# Varying a minibinder against a mosquito ubiquitin-related modifier

A glutamate sits on a loop of the target, Ubiquitin-related modifier 1 homolog from Anopheles gambiae, placing a negative charge beside a tyrosine and an isoleucine. An 81-residue minibinder lies across this site. Every structure and binding change described here is computed for the variant in question, and none is measured.

Target sequence: MDDSIDEEVISGGSTITVEFSGGAETLFGGVKEHIVPLDGSKIVLLEEMLRWLRDHLLTGDAGLFLQENTVRPGILVMINDTDWDLMGETEYILQPGDHILFISTLHGG

Starting binder: SNMTDEEMIAEIRKIILELIELYTKLIKKTKDEHKKAKYRSKIQQVKNAYNRLPNMPTDALENLLEHARRWRKKYRKELAQ

Predicted complex (target, then binder):
Amino acid sequence: MDDSIDEEVISGGSTITVEFSGGAETLFGGVKEHIVPLDGSKIVLLEEMLRWLRDHLLTGDAGLFLQENTVRPGILVMINDTDWDLMGETEYILQPGDHILFISTLHGG
Amino acid sequence: SNMTDEEMIAEIRKIILELIELYTKLIKKTKDEHKKAKYRSKIQQVKNAYNRLPNMPTDALENLLEHARRWRKKYRKELAQ
């Protein structure tokens, strides 16, 4: 048994899952679920992940997703099924295996 | 400053222990269950970061050190109020 292939070790728990719903996925090519790398990047806080999403995955006008250093008003954020308000919002420290859900609620949905 | 990764890790760990103490005191000070849940979450988050520091690249360590220093200042102020 040779350890020269360590794909499971390389990818194991060093990523986070980002999901979009409520129409938010249209800002990301219609793809609802994305894997965001954590290792090998400067991403520490959710704030840095938002910038990463803008820079690597966002299609079209960034102002439809981000406003300054946070999400546009009307986008709800869940971290592991908990409202991000309880988790520290943009200052939340990401950890491997996290699942972040962005829900667009235009019209106060 | 031009700290090495090892120096940054040591400083971040020091600040994390201070933050845990600050959050623990804030939990004892408040009767609001929502605020308690927030501080408990922050404690768990910094504990997770403590264990992950050796795996972070230099840029991530620099970012976290800056954030940790800002949080220490913020929560010292909050505790004093």

On binder helix 2, H34 and K38 meet target D85 and L86, while Q45 hydrogen-bonds to the backbone of target M87 and I93. On helix 3, W71 rests against target L45, I93 and that glutamate, E91. Each round mutates the template, meaning the best design so far.

## Round 1: N63Y and L64Y

There is reason to expect that N63Y with L64Y makes binding much weaker. In the template, N63 hydrogen-bonds to the backbone of target K42 and L64 leans on target V44. The variant cannot be placed reliably, perhaps because two aromatic rings crowd this stretch of helix 3.

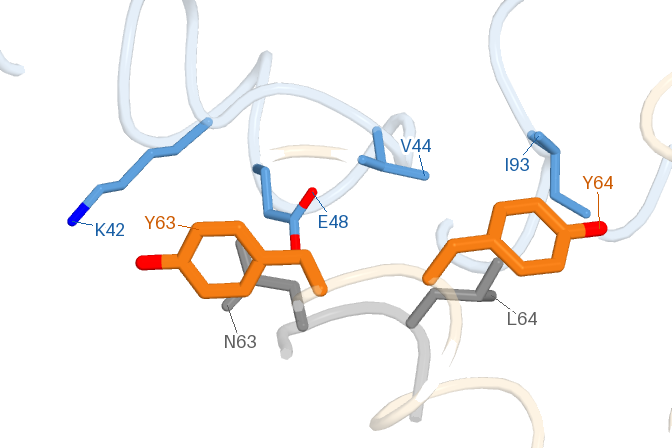
N63Y and L64Y near target K42, V44, E48 and I93, with old side chains gray, new ones orange and target residues blue. Only one of the repeated predictions is pictured each time, with dashes for its possible hydrogen bonds; the discussion ignores those that don't recur across predictions.

## Round 2: A60E

Introduce A60E and what you get is a predicted decline in binding. The alanine on helix 3 grazes target S41, K42 and V44. Glutamate lies against V44 but approaches target D39, and this repulsion may outweigh a new salt bridge between binder K42 and target E91.

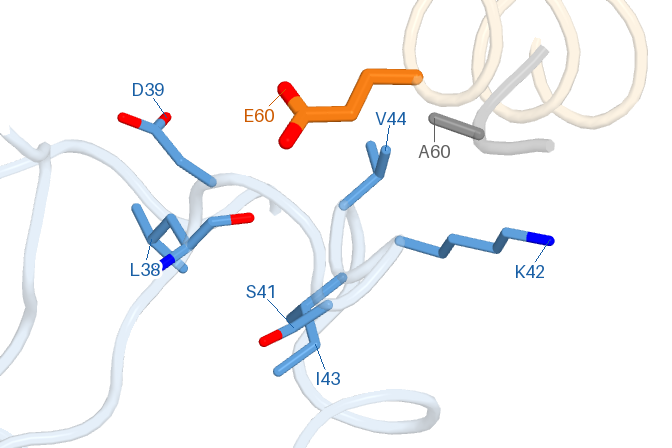
A60E beside target D39, S41, K42 and V44.

## Round 3: R52V and R70I

The R52V and R70I variant is thought to leave this binder far less able to bind. Binder R52 rests on target P96 and R70 pairs with target E91. Neither shorter replacement holds a contact, and new links from binder K42 and Y75 to E91 apparently fail to compensate.

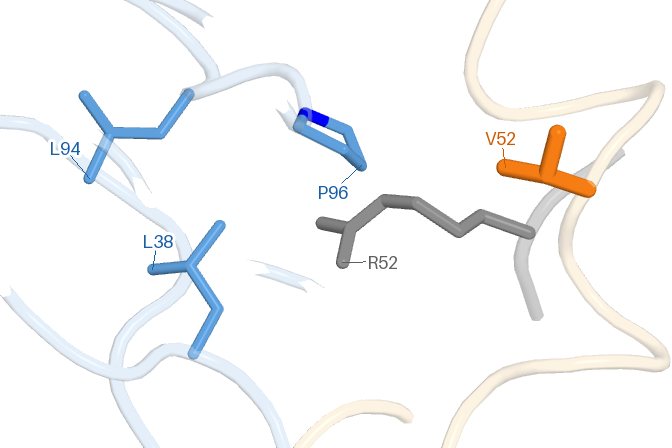
R52V near target L38, L94 and P96.

## Round 4: R70H and W71K

R70H with W71K is expected to make binding much weaker. Histidine drops the salt bridge to target E91. Lysine forms its own, but gives up tryptophan's contacts with target L45 and I93, suggesting that charge pairing cannot replace nonpolar coverage here.

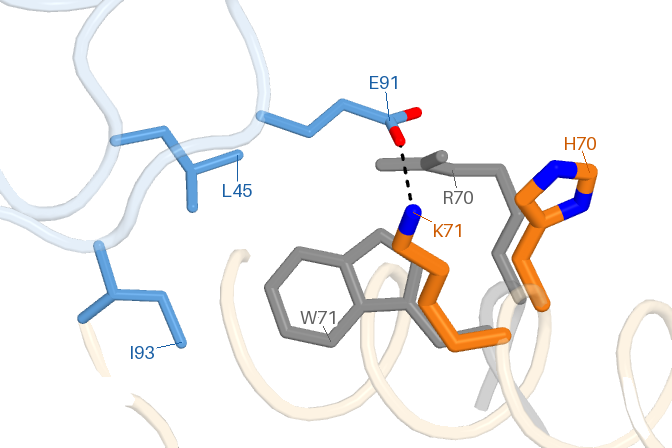
W71K and R70H with target L45, E91 and I93.

## Round 5: N48Q

Introduce N48Q and the prediction is essentially no shift in binding. Both amides lie against target Q95 from helix 2, so the extra methylene seems to add little. The template keeps N48.

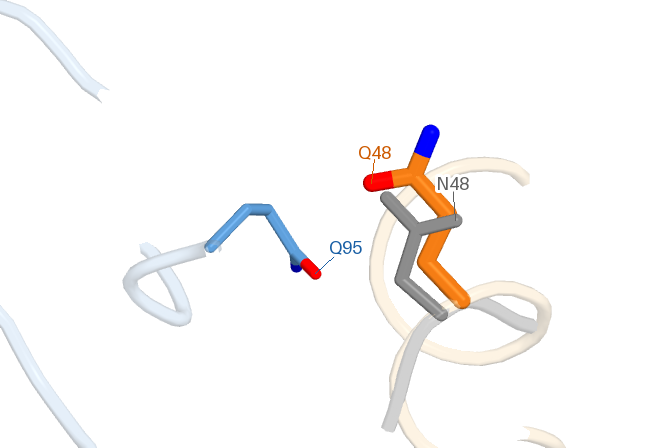
N48Q next to target Q95.

## Round 6: K74R

The K74R variant is predicted to be better able to bind. Lysine on helix 3 only brushes target E91, whereas arginine forms a salt bridge with it, plausibly through its longer reach and broad charged tip. K74R enters the template.

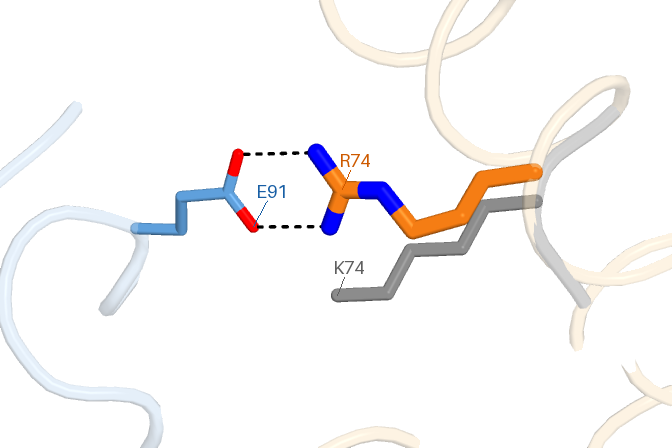
K74R next to target E91.

## Round 7: H67V and R70K

There is reason to expect much weaker binding from H67V with R70K. Valine keeps histidine's contact with target L45 but cannot hydrogen-bond to target E48. Lysine, although still positive, loses the bridge to target E91. Either loss could contribute.

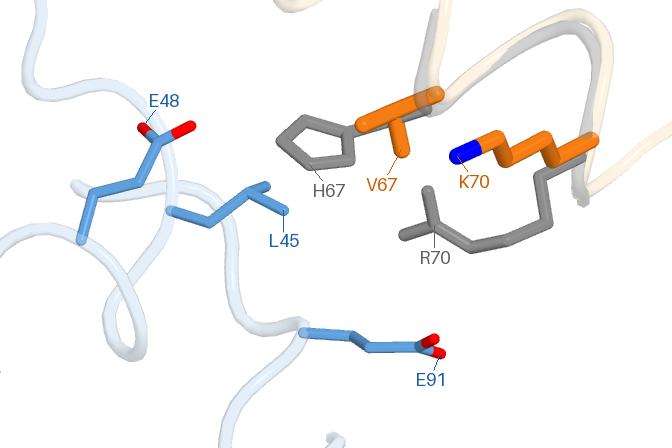
H67V and R70K with target L45, E48 and E91.

## Round 8: V46L and H67F

Introduce V46L and H67F and modelled binding falls steeply. Binder V46 skims target I93, while H67 engages target L45 and E48. Both replacements add nonpolar bulk, but with no dependable placement of the variant, contacts cannot explain the result.

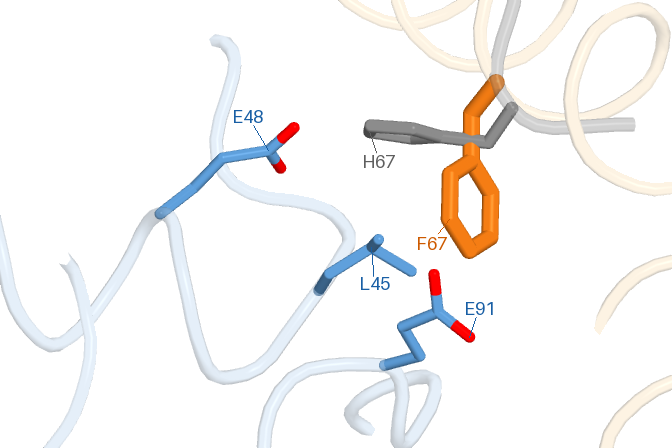
H67F near target L45, E48 and E91, with the variant laid onto the template's pose.

## Round 9: Q45I and R74L

The Q45I and R74L variant is predicted to be far less able to bind. Isoleucine cannot supply glutamine's hydrogen bonds to the backbone of target M87 and I93, nor can leucine pair with target E91. These are plausible causes, though the variant's position on the target is uncertain.

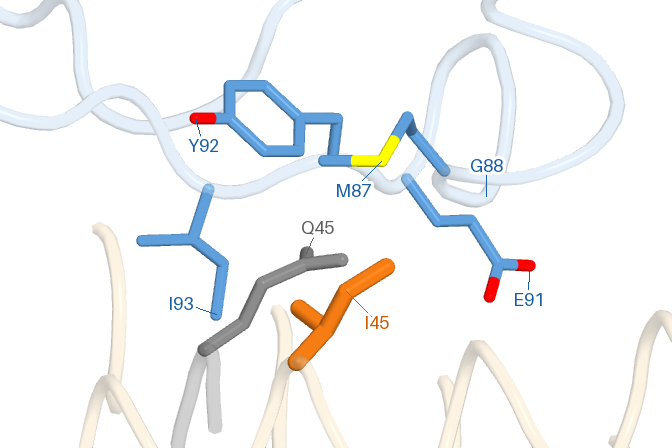
Q45I among target M87, E91, Y92 and I93.

## Round 10: Q45M and R70A

Expect Q45M with R70A to make binding much weaker. Methionine preserves glutamine's packing against target Y92 and I93 but not its backbone hydrogen bonds, and alanine gives up the bridge to target E91. The surviving packing appears insufficient.

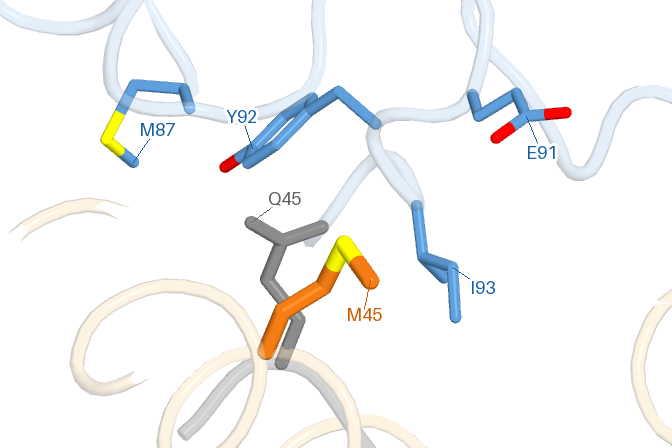
Q45M among target M87, E91, Y92 and I93.

## Round 11: H67I

Introduce H67I and what you get is a large predicted decline in binding. Isoleucine still touches target L45 but loses the hydrogen bond to target E48, and binder Q45 stops packing against target I93. In this template, new hydrogen bonds from binder S41 to the target L86 backbone and from binder N63 to E48 seem not to cover the cost.

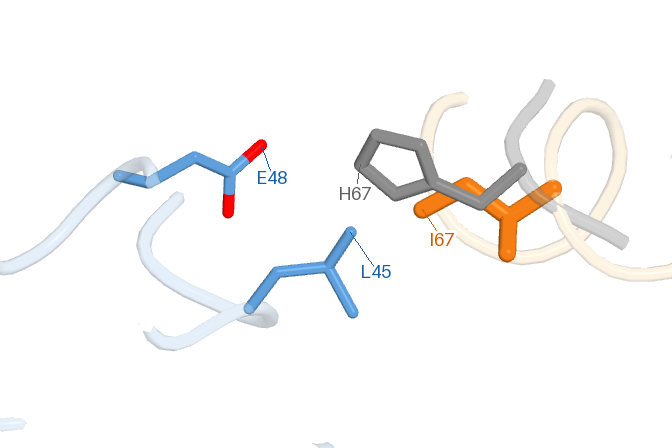
H67I beside target L45 and E48.

## Round 12: S41N and W71L

S41N with W71L is thought to leave the binder far less able to bind. Asparagine keeps serine's contact with target M87 and adds a hydrogen bond to the target L86 backbone. Leucine, however, scarcely reaches target E91, where tryptophan hydrogen-bonds and also covers target L45 and I93. Binder R70 loses its salt bridge too. The missing ring is the likelier cause, though it is not tested alone.

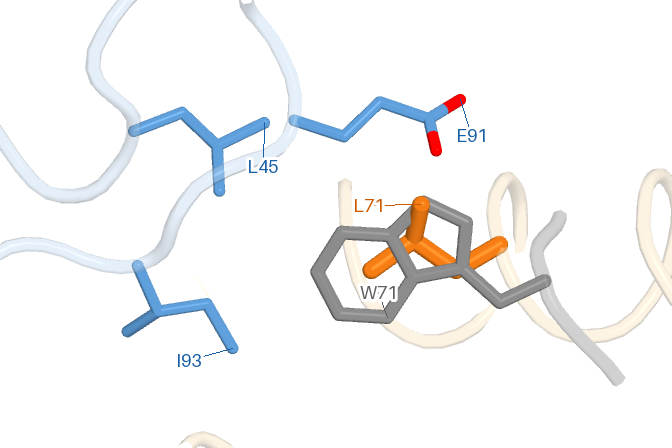
W71L with target L45, E91 and I93.

## Round 13: A37T and A49L

There is reason to expect that A37T with A49L makes binding weaker. Threonine meets target L86 more fully than alanine, and leucine retains the contact with target I93. Binder K38 loses its salt bridge to target D85, so the added bulk may nudge helix 2.

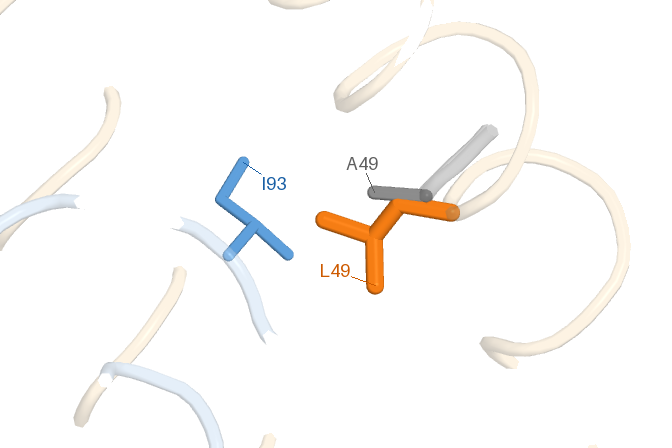
A49L next to target I93.

## Round 14: P54E and D59P

Introduce P54E and D59P and predicted binding improves. Binder position 54 has no lasting target contact either way, and proline at 59 touches target K42 less than aspartate does, so contacts do not explain the gain. Proline may suit the start of helix 3 better than the end of helix 2. Both mutations join the template.

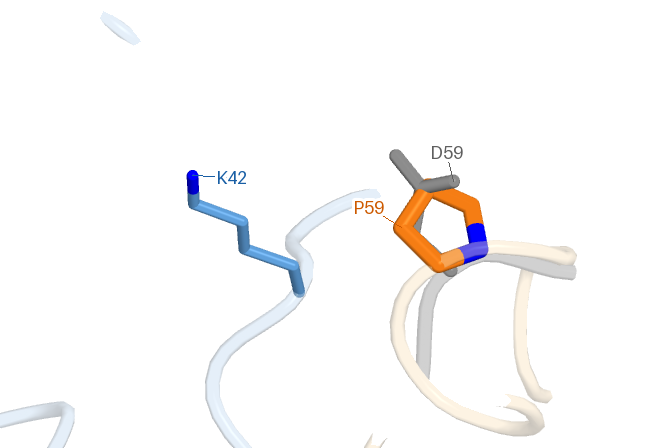
D59P next to target K42.

## Round 15: N48Y and A60L

The N48Y and A60L variant is predicted to be far less able to bind. Tyrosine extends its contact from target Q95 to P96, and leucine from target K42 to V44. They may displace their neighbors, since binder R52 leaves P96 and binder L64 leaves V44. Binder H67 also loses its bond to target E48.

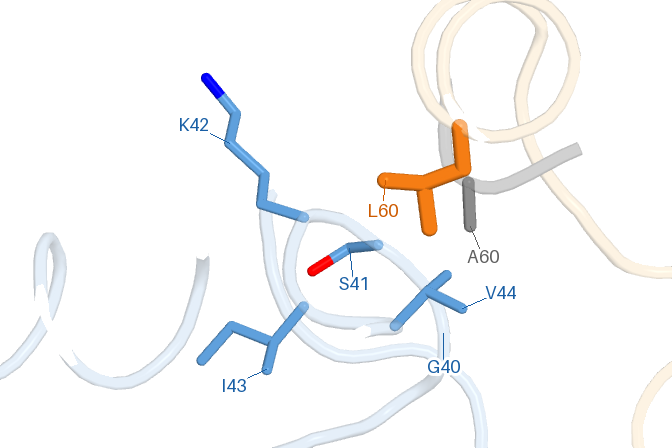
A60L along the target loop from G40 to V44.

## Round 16: V46K and P59A

V46K with P59A is expected to make binding much weaker. The binder settles into a different pose, with position 46 grazing target G88 instead of I93 and position 59 losing its light touch on target K42. A long, charged side chain may fit poorly in valine's place.

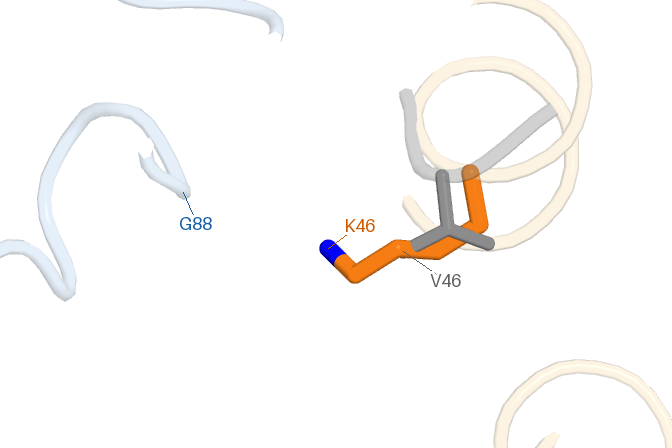
V46K near target G88, with the old binder laid onto the new pose.

## Round 17: N63R and H67F

Introduce N63R and H67F and computed binding drops sharply. Arginine trades the hydrogen bond to the target K42 backbone for a salt bridge with target E48, but nears target R51, which may repel it. Phenylalanine lies against target L45 and E48 without histidine's hydrogen bond, and binder R70 loses its salt bridge.

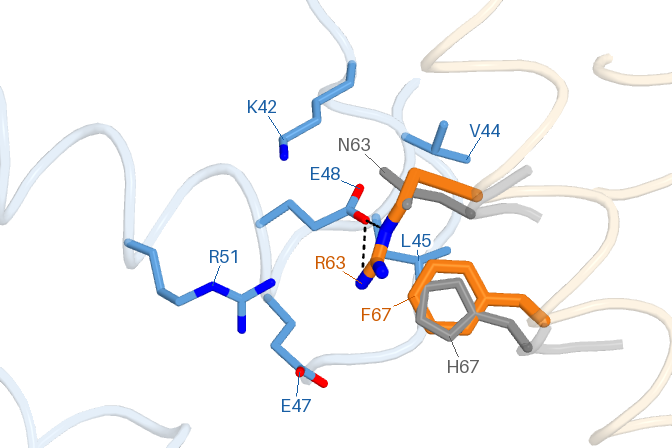
N63R and H67F with target K42, L45, E48 and R51.

## Round 18: K42R and H67I

The K42R and H67I variant is thought to leave this binder better able to bind. Binder K42 only brushes target G88, whereas arginine hydrogen-bonds to the target E91 backbone. Isoleucine covers target V44 as well as L45, and binder N63 takes over histidine's bond to target E48. Binder R52 gains a bond to the target L94 backbone, while R70 loses its salt bridge.

H67I alone fares badly in round 11, which points toward K42R, but the template has also gained P54E and D59P since then, so credit remains uncertain. Both mutations are carried forward.

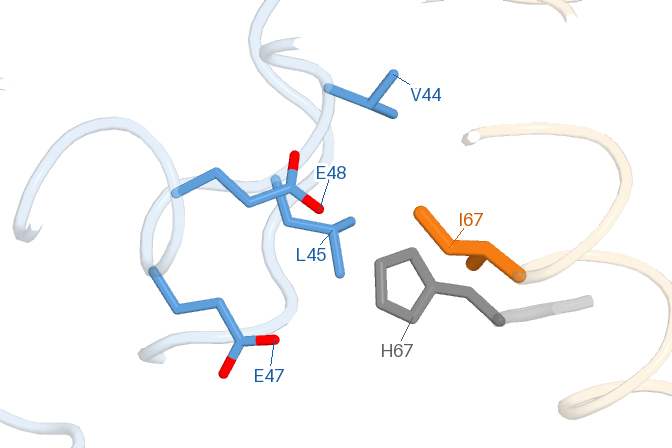
H67I with target V44, L45, E47 and E48.

## Round 19: R42P and R52L

There is reason to expect that R42P with R52L makes binding much weaker. The arginines' hydrogen bonds to the backbone of target E91 and L94 disappear, and leucine merely skims target Q95 and P96. Proline may also distort helix 2, which would fit binder H34 and N48 losing their hydrogen bonds. The template is unchanged.

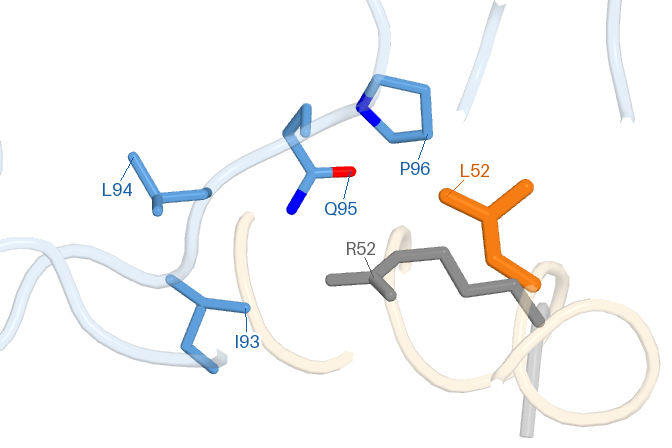
R52L near target I93, L94, Q95 and P96.

## The resulting design

The best design is that of round 18, carrying K42R, P54E, D59P, H67I and K74R. It is predicted to bind far better than the start, and its interface is modelled with confidence.

Final binder: SNMTDEEMIAEIRKIILELIELYTKLIKKTKDEHKKAKYRSRIQQVKNAYNRLENMPTPALENLLEIARRWRKRYRKELAQ

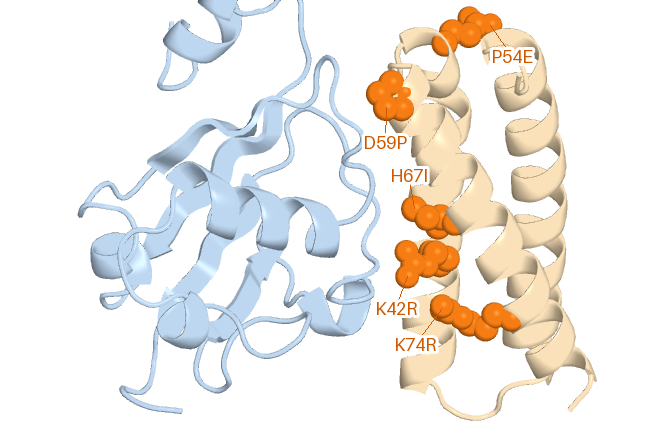
The final complex, with the target pale blue, the binder pale orange and side chains that differ from the start as orange spheres.

## What this target wants from a binder

On binder helix 2, the predictions favor long polar side chains that reach the target's backbone: R42 to E91, Q45 to M87 and I93, and R52 to L94. Binder H34 and K38 complement target D85.

On helix 3, they favor a broad aromatic at 71 over target L45 and I93, arginine at 74 for target E91, a small amide at 63 and leucine at 64 against target V44. Position 67 depends on context, with isoleucine favored only alongside other mutations. The salt bridge from binder R70 appears dispensable in that setting, although every variant replacing R70, always with a second mutation, fares much worse.

The predictions argue against negative charge at binder position 60, near target D39. Less certainly, because the mutations come in pairs, they discourage extra bulk at 46, 60, 63 and 64, proline in the middle of helix 2, and nonpolar replacements for the side chains that bond to the target's backbone.